Designing an antibody against a bacterial topoisomerase zinc finger protein

The target is a bacterial protein containing a DNA topoisomerase type IA zinc finger domain. The site is a patch of loops and short strands that mixes charged, polar and hydrophobic side chains.

Target sequence: MTETCDKCGGPMKVKRGRFGKFLACANYPQCKSVKPLTTGVACPEPGCTGQLTSRRTKRGKAFYSCSRYPDCKYAIWNKPVKQKCDGCGAPFLVEKYTKAKGAHLACPKCKWEPPKAGEAKP

The binder is an antibody Fv with a heavy chain (HC) and a light chain (LC), each numbered sequentially rather than by an antibody scheme.

Starting design: VH: EVKLVESGGGLVKPGGSLKLSCTASGISSLPFLMSWVRQIPEKRLEWVASIRDSGYAFYPDSVKGRFTISRDNVRNILYLQMSSLRSEDTALYYCARLHDDGYWGQGTLVTVSS VL: DIVMTQAAFSNPVTLGTSASISCRSTKSLLDLPEDTFLYWYLQKPGQSPQLLIYQASNRASGVPDRFSSSGSGTDFTLRISRVEAEDVGVYYCAQLYEYPYTFGGGTKLEIK

Folding the sequences together gives this model.
Amino acid sequence: MTETCDKCGGPMKVKRGRFGKFLACANYPQCKSVKPLTTGVACPEPGCTGQLTSRRTKRGKAFYSCSRYPDCKYAIWNKPVKQKCDGCGAPFLVEKYTKAKGAHLACPKCKWEPPKAGEAKP
Amino acid sequence: EVKLVESGGGLVKPGGSLKLSCTASGISSLPFLMSWVRQIPEKRLEWVASIRDSGYAFYPDSVKGRFTISRDNVRNILYLQMSSLRSEDTALYYCARLHDDGYWGQGTLVTVSS
Amino acid sequence: DIVMTQAAFSNPVTLGTSASISCRSTKSLLDLPEDTFLYWYLQKPGQSPQLLIYQASNRASGVPDRFSSSGSGTDFTLRISRVEAEDVGVYYCAQLYEYPYTFGGGTKLEIK
Repeated sequence: MTETCDKCGGPMKVKRGRFGKFLACANYPQCKSVKPLTTGVACPEPGCTGQLTSRRTKRGKAFYSCSRYPDCKYAIWNKPVKQKCDGCGAPFLVEKYTKAKGAHLACPKCKWEPPKAGEAKP
Repeated sequence: EVKLVESGGGLVKPGGSLKLSCTASGISSLPFLMSWVRQIPEKRLEWVASIRDSGYAFYPDSVKGRFTISRDNVRNILYLQMSSLRSEDTALYYCARLHDDGYWGQGTLVTVSS
Repeated sequence: DIVMTQAAFSNPVTLGTSASISCRSTKSLLDLPEDTFLYWYLQKPGQSPQLLIYQASNRASGVPDRFSSSGSGTDFTLRISRVEAEDVGVYYCAQLYEYPYTFGGGTKLEIK
């Protein structure tokens, strides 16, 4: 779902700029509001109000860092997913790939993995 | 364009208290992380405190438990409450944004002397 | 705590020539995603510090291109080409990698 602009109330659009994707107000140039494109996953650092955002290294590799970077340097290589860990209660899981399992989700704190789609296991 | 102005410094006896203020102009809101840095008489810079917009704060051991950083995000004011002051706290105290878009105030002098 | 070490004085330089100022940290300041949390600040006589270089190699807004910085993990060099009279002051390196944030002792640039 598209976000609404905090300044003018209009819709926000995904745009691509020099440093990757971001949200910009559709009412440009009358409203020049911009926001970073976030994952919806809150930064786990204590007292941090940021969210994890998609970024790229200078060499083009994707990673995920706090929207308050560089003030908050929390960053991870794996894509965070807004899904609570049932094993330890961690607030998000990460996407992983292994040869044996292919693409799957895993808790970054404990080993818990959710059941695959269509499998109903506690 | 951003201007930080510190105030509240002065002469105080050991064990005393002072509250420093820093007002910001030229910005609509204080950045996520703001800091206090002091400059010791030997011209050495020492980080004193940082605070996130949430109010979560960080301190070095040298001031932890004696100093409290706080902020008013509506009025764009940064504070440093200092208590149990010691002679080694004598310094010029700067309000600062340290990171990539950084700027510093002019400083306010705190002198702790008998 | 990460200790930042600088010599107290640079070699005196003639106006218009190059100067180099070194800084060393006791711990690597390189982090994910390849950013280095090394900062340089300049304090001109009678003034407060000002940001000069952020994240090891990026000039702050308004800083002339004759200032550059390089380094790896623990060893950093600030280079000033064509030194001008206005460059006189004390140059501090600092790490903003982990708390407590720490500054070097400062290097005074001297012009002969």

All structures and outcomes here are computed, and none has been measured. Each candidate is made from, and compared with, the best design so far, called the working design. Binder residues carry HC or LC, and residues without a prefix are the target's.

1. Q: HC Y56 in CDR-H2 rests on P46 and G47, and LC L32 in CDR-L1 on A75, I76 and W77. What does HC Y56W + LC L32F do? A: The pair is predicted to be tolerated, and the working design stands. Both larger rings keep the same partners, so the extra bulk seems to fit without adding much.

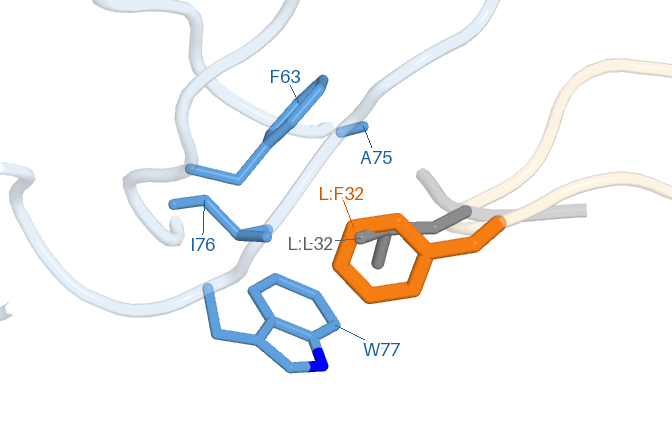
LC L32F beside F63, A75, I76 and W77, with the old side chain gray, the new one orange and target residues blue. Here and below, any dashes link polar atoms that lie close in one sampled model; the description keeps to bonds found in a majority of the models.

2. Q: HC L33 in CDR-H1 lies against D71 and makes a backbone hydrogen bond to it, while LC L32 covers A75, I76 and W77. How does HC L33F + LC L32M fare? A: It brings a large predicted gain and becomes the working design. HC F33 keeps the old contacts, and LC M32 additionally reaches F63. Flexible methionine may fill this hydrophobic patch better, though neither mutation is tested alone.

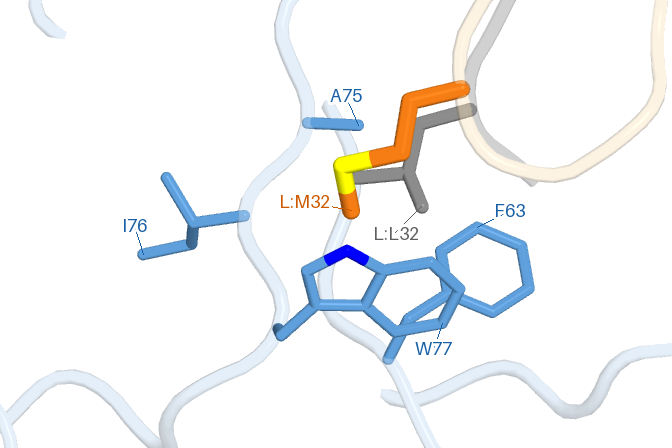
LC L32M with F63, A75, I76 and W77.

3. Q: LC P33 touches T57, F63 and W77, and LC Y97 in CDR-L3 contacts K73, partly through a backbone hydrogen bond. What follows from LC P33Y + LC Y97E? A: The predicted loss is large, and the candidate is dropped. No reliable binding pose emerges, so contacts cannot show which mutation is responsible.

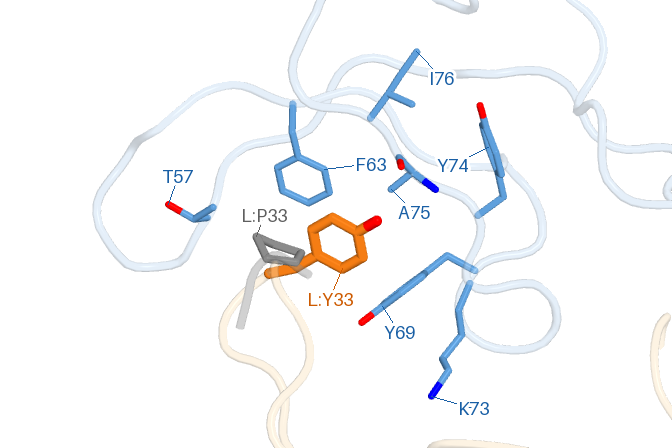
LC P33Y amid T57, F63, Y69, K73 and A75.

4. Q: Next to LC P33, LC E34 leans on T57 and hydrogen-bonds to the K58 backbone. What about LC P33L + LC E34D? A: This is predicted to be severely damaging and is set aside. The model cannot place the binder with confidence. Shorter aspartate might fall short of K58, or leucine might reshape the loop unfavorably.

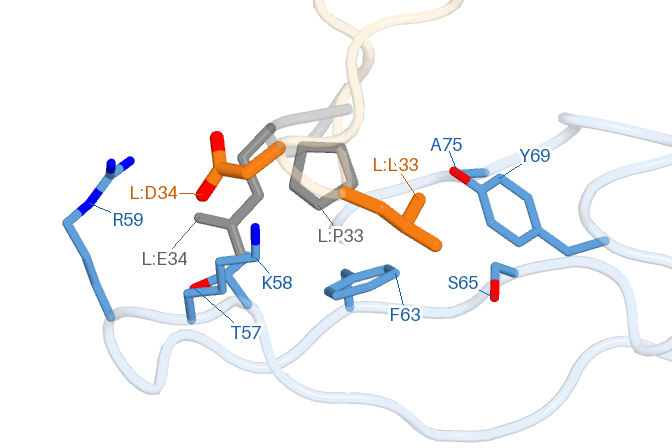
LC P33L + LC E34D near T57, K58, F63 and Y69.

5. Q: HC Y56 covers P46 and G47, and LC M32 spans F63, A75, I76 and W77. How does HC Y56M + LC M32V compare? A: A large predicted loss leaves the working design unchanged. The pose is too uncertain to read. Valine may be too short for its patch, and methionine lacks a flat ring to lay against P46.

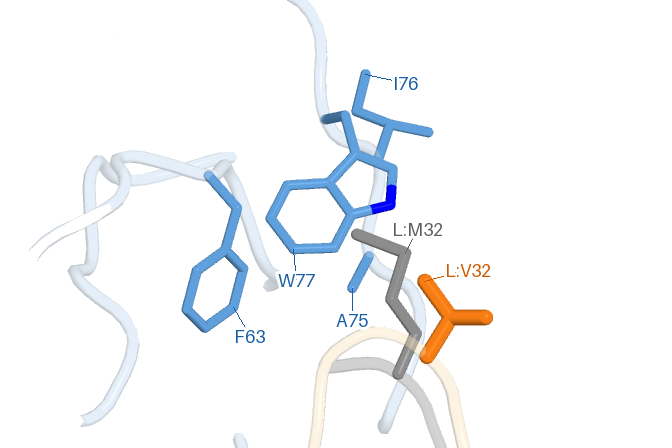
LC M32V facing F63, A75, I76 and W77.

6. Q: HC F32 in CDR-H1 sits against R68 and D71, and LC P33 against T57, F63 and W77. What happens with HC F32H + LC P33H? A: The pair is predicted to be advantageous, and both mutations are carried forward. HC H32 hydrogen-bonds to R68. LC H33 contacts F63, S65, Y69 and K73, with a hydrogen bond to S65. A compact ring that can also hydrogen-bond plausibly suits these partly polar surfaces, though the credit cannot be divided.

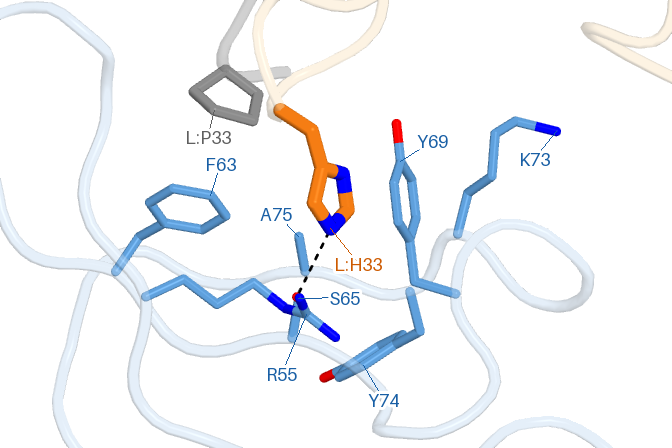
LC P33H among R55, F63, S65, Y69 and K73, with the old binder overlaid on the new pose.

7. Q: HC F33 rests on D71, and LC D31 in CDR-L1 on K73. What comes of HC F33W + LC D31V? A: The result is a large predicted loss, so neither stays. HC W33 hydrogen-bonds to the D71 backbone and LC V31 meets Y69, but hydrogen bonds from HC D53 to T49 and LC Y97 to K73 disappear. Tryptophan's bulk may shift the interface, and valine removes a favorable charge near K73.

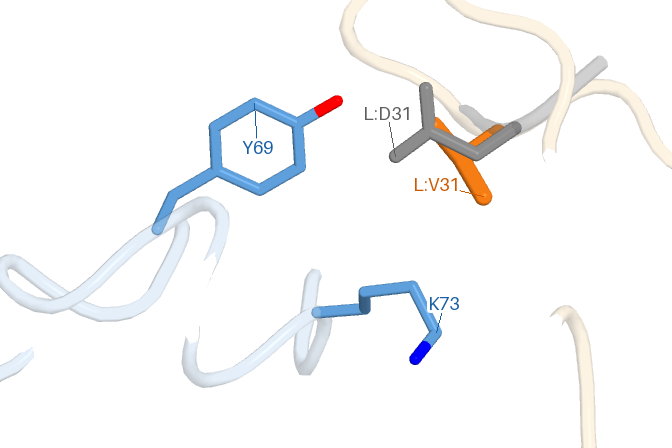
LC D31V with Y69 and K73.

8. Q: HC D53 in CDR-H2 hydrogen-bonds to T49 and forms a salt bridge with R68, while HC H99 in CDR-H3 touches P70. What is the effect of HC D53N + HC H99T? A: It is predicted to be damaging and is not kept. HC T99 gains a hydrogen bond to D71, but HC N53 only grazes T49. Losing the acid's polar contacts is a likely cost.

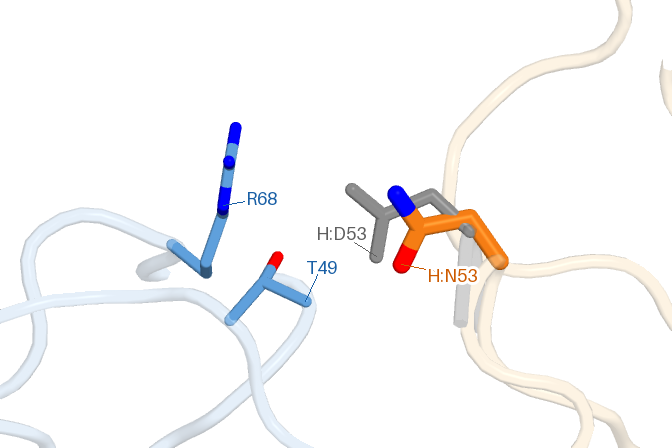
HC D53N beside T49 and R68.

9. Q: HC H99 meets P70, and LC F37 in CDR-L1 lies against Y69, P70 and K73. How does HC H99G + LC F37L turn out? A: The prediction is essentially unchanged, and so is the working design. HC G99 has no lasting contact and LC L37 keeps only K73, while LC D31 picks up a hydrogen bond to Y69. Both rings appear dispensable, which points toward HC D53N as the problem in candidate 8.

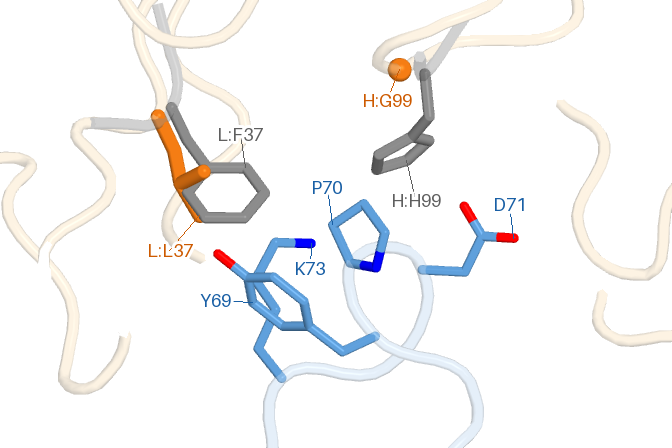
LC F37L + HC H99G around Y69, P70, D71 and K73.

10. Q: HC H32 hydrogen-bonds to R68, and HC D53 engages both T49 and R68. What does HC H32W + HC D53H bring? A: A predicted loss rules it out. HC W32 spreads over C48, R68, D71 and C72 and hydrogen-bonds to T49, but HC H53 loses its hold. Broader packing apparently does not replace the polar contacts given up.

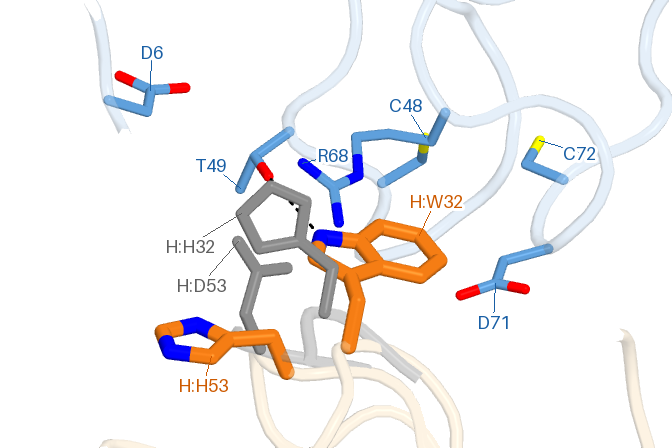
HC H32W + HC D53H with C48, T49, R68, D71 and C72.

11. Q: HC S54 in CDR-H2 hydrogen-bonds to the G47 backbone, and LC Q55 in CDR-L2 just brushes Y69 and P70. What about HC S54D + LC Q55E? A: The pair is predicted to be strongly damaging and is discarded. Neither acid finds a steady partner, and HC R52 loses its bond to P46 and sits near the like-charged R68. Aspartate cannot donate a hydrogen bond as serine does, which may unsettle this loop.

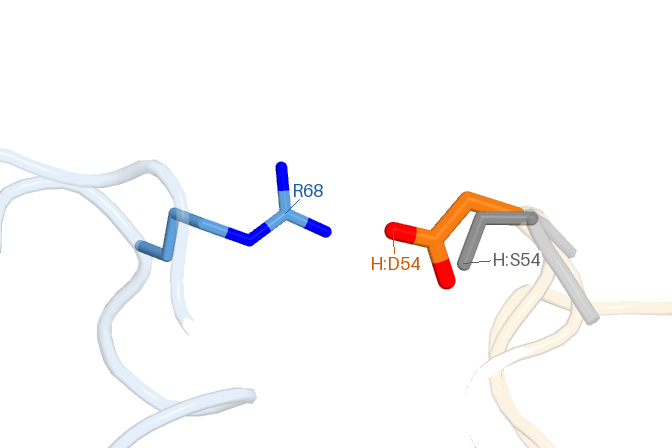
HC S54D near R68, with the old binder overlaid on the new pose.

12. Q: LC F37 contacts Y69, P70 and K73, and the LC Y97 backbone hydrogen-bonds to K73. How does LC F37L + LC Y97R fare? A: Both together are predicted to be tolerated, but are not adopted. LC L37 retains only K73, and LC R97 scarcely reaches it. New hydrogen bonds, from HC H99 to K73 and LC D31 to Y69, may compensate.

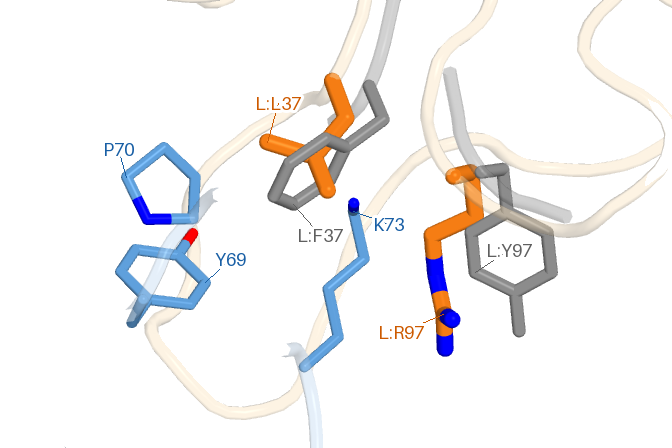
LC F37L + LC Y97R beside Y69, P70 and K73.

13. Q: HC D53 pairs with T49 and R68, and HC R97 in CDR-H3 forms a salt bridge with D71. What follows from HC D53Y + HC R97T? A: The candidate shows a predicted loss and goes no further. Neither new residue holds a target contact. Removing complementary charges probably explains it, though either mutation could dominate.

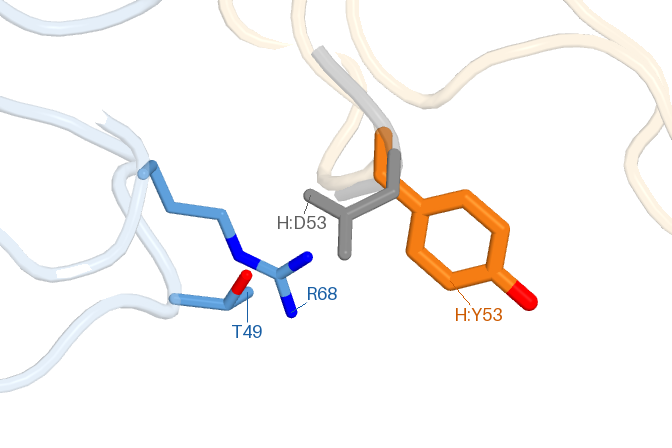
HC D53Y with T49 and R68.

14. Q: HC F33 touches D71, while HC R52 in CDR-H2 hydrogen-bonds to the P46 backbone and lies along G47 and C48. What happens with HC F33L + HC R52Y? A: The predicted effect is neutral, and the working design stays. HC L33 makes a backbone hydrogen bond to D71, and HC Y52 covers G47 and C48 without bonding to P46. One bond may offset the other.

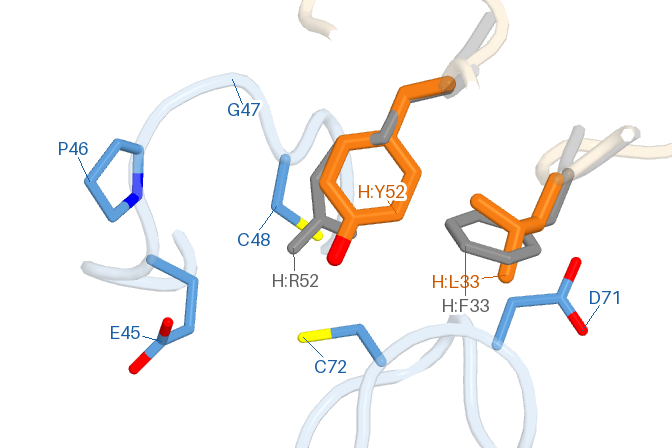
HC R52Y + HC F33L near P46, G47, C48 and D71.

15. Q: HC F33 lies on D71, and HC D100 in CDR-H3 makes only glancing contact with P70. How does HC F33L + HC D100G compare? A: This is predicted to be advantageous and becomes the working design. HC L33 regains the backbone bond to D71, HC G100 has no steady contact, and LC H33 reaches R55, although HC D53 loses its salt bridge to R68. Removing an acid from the vicinity of D71 may help, but the contacts do not settle the cause.

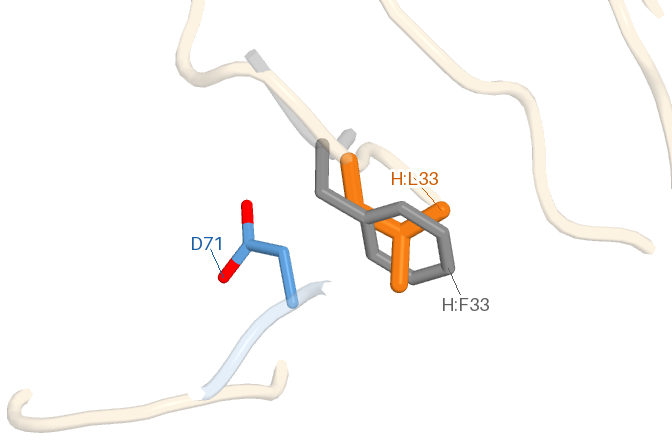
HC F33L against D71.

16. Q: LC M32 spans F63, A75, I76 and W77, and LC H33 contacts R55, F63, S65 and Y69, hydrogen-bonding to S65. What does LC M32I + LC H33K do? A: It is predicted to be damaging and is rejected. LC I32 keeps only A75 and W77, while LC K33 loses S65 and puts positive charge near R55. Reduced packing and repulsion may both contribute.

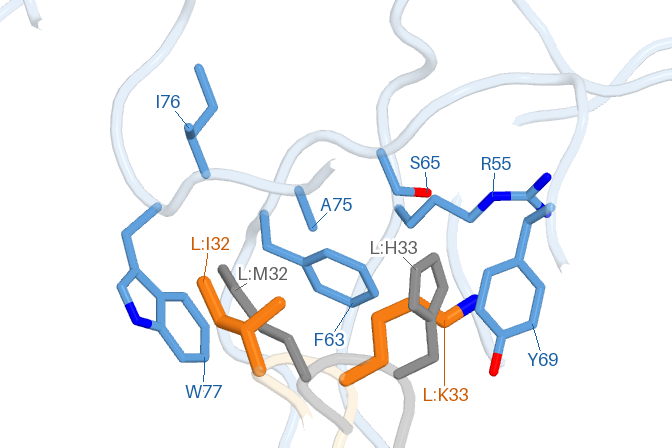
LC H33K + LC M32I among R55, F63, S65, Y69, A75 and W77.

The best design overall is candidate 15, a large predicted gain over the start with a confidently modelled interface. It carries HC F32H + HC D100G + LC L32M + LC P33H, with HC L33 back as it began.

Final design: VH: EVKLVESGGGLVKPGGSLKLSCTASGISSLPHLMSWVRQIPEKRLEWVASIRDSGYAFYPDSVKGRFTISRDNVRNILYLQMSSLRSEDTALYYCARLHGDGYWGQGTLVTVSS VL: DIVMTQAAFSNPVTLGTSASISCRSTKSLLDMHEDTFLYWYLQKPGQSPQLLIYQASNRASGVPDRFSSSGSGTDFTLRISRVEAEDVGVYYCAQLYEYPYTFGGGTKLEIK

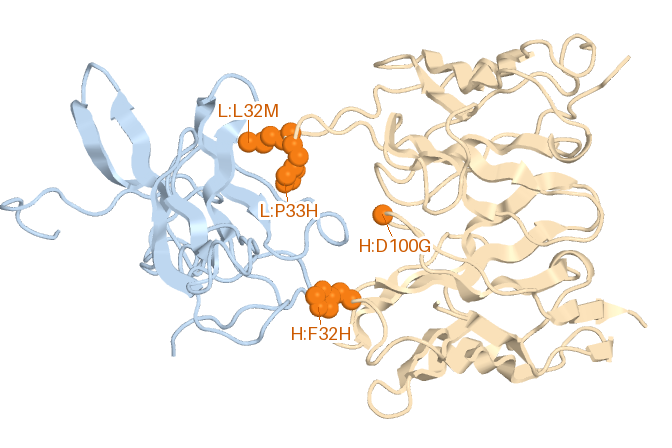
The final complex, with the target pale blue, the binder pale orange and side chains that differ from the start as orange spheres.

What does this target want? Mutations always came in pairs, so preferences at single positions are inferences. In CDR-L1, the predictions favor a flexible hydrophobic side chain at LC 32, ideally methionine, across F63, A75, I76 and W77. They also favor histidine at LC 33 for S65, and keeping LC E34 by K58 and LC D31 near K73.

On the heavy chain, they favor histidine at HC 32 against R68, aspartate at HC 53 for T49, serine at HC 54 for the G47 backbone and an aromatic ring at HC 56 over P46. D71 is well served by HC R97 and the backbone of HC L33. HC 52, HC 99, LC 37 and LC 97 accept some substitutions, and HC 100 needs no side chain.

The predictions disfavor candidates with valine or isoleucine at LC 32, tyrosine, leucine or lysine at LC 33, tryptophan at HC 32 or HC 33, an acid at HC 54, or any tested replacement of HC D53.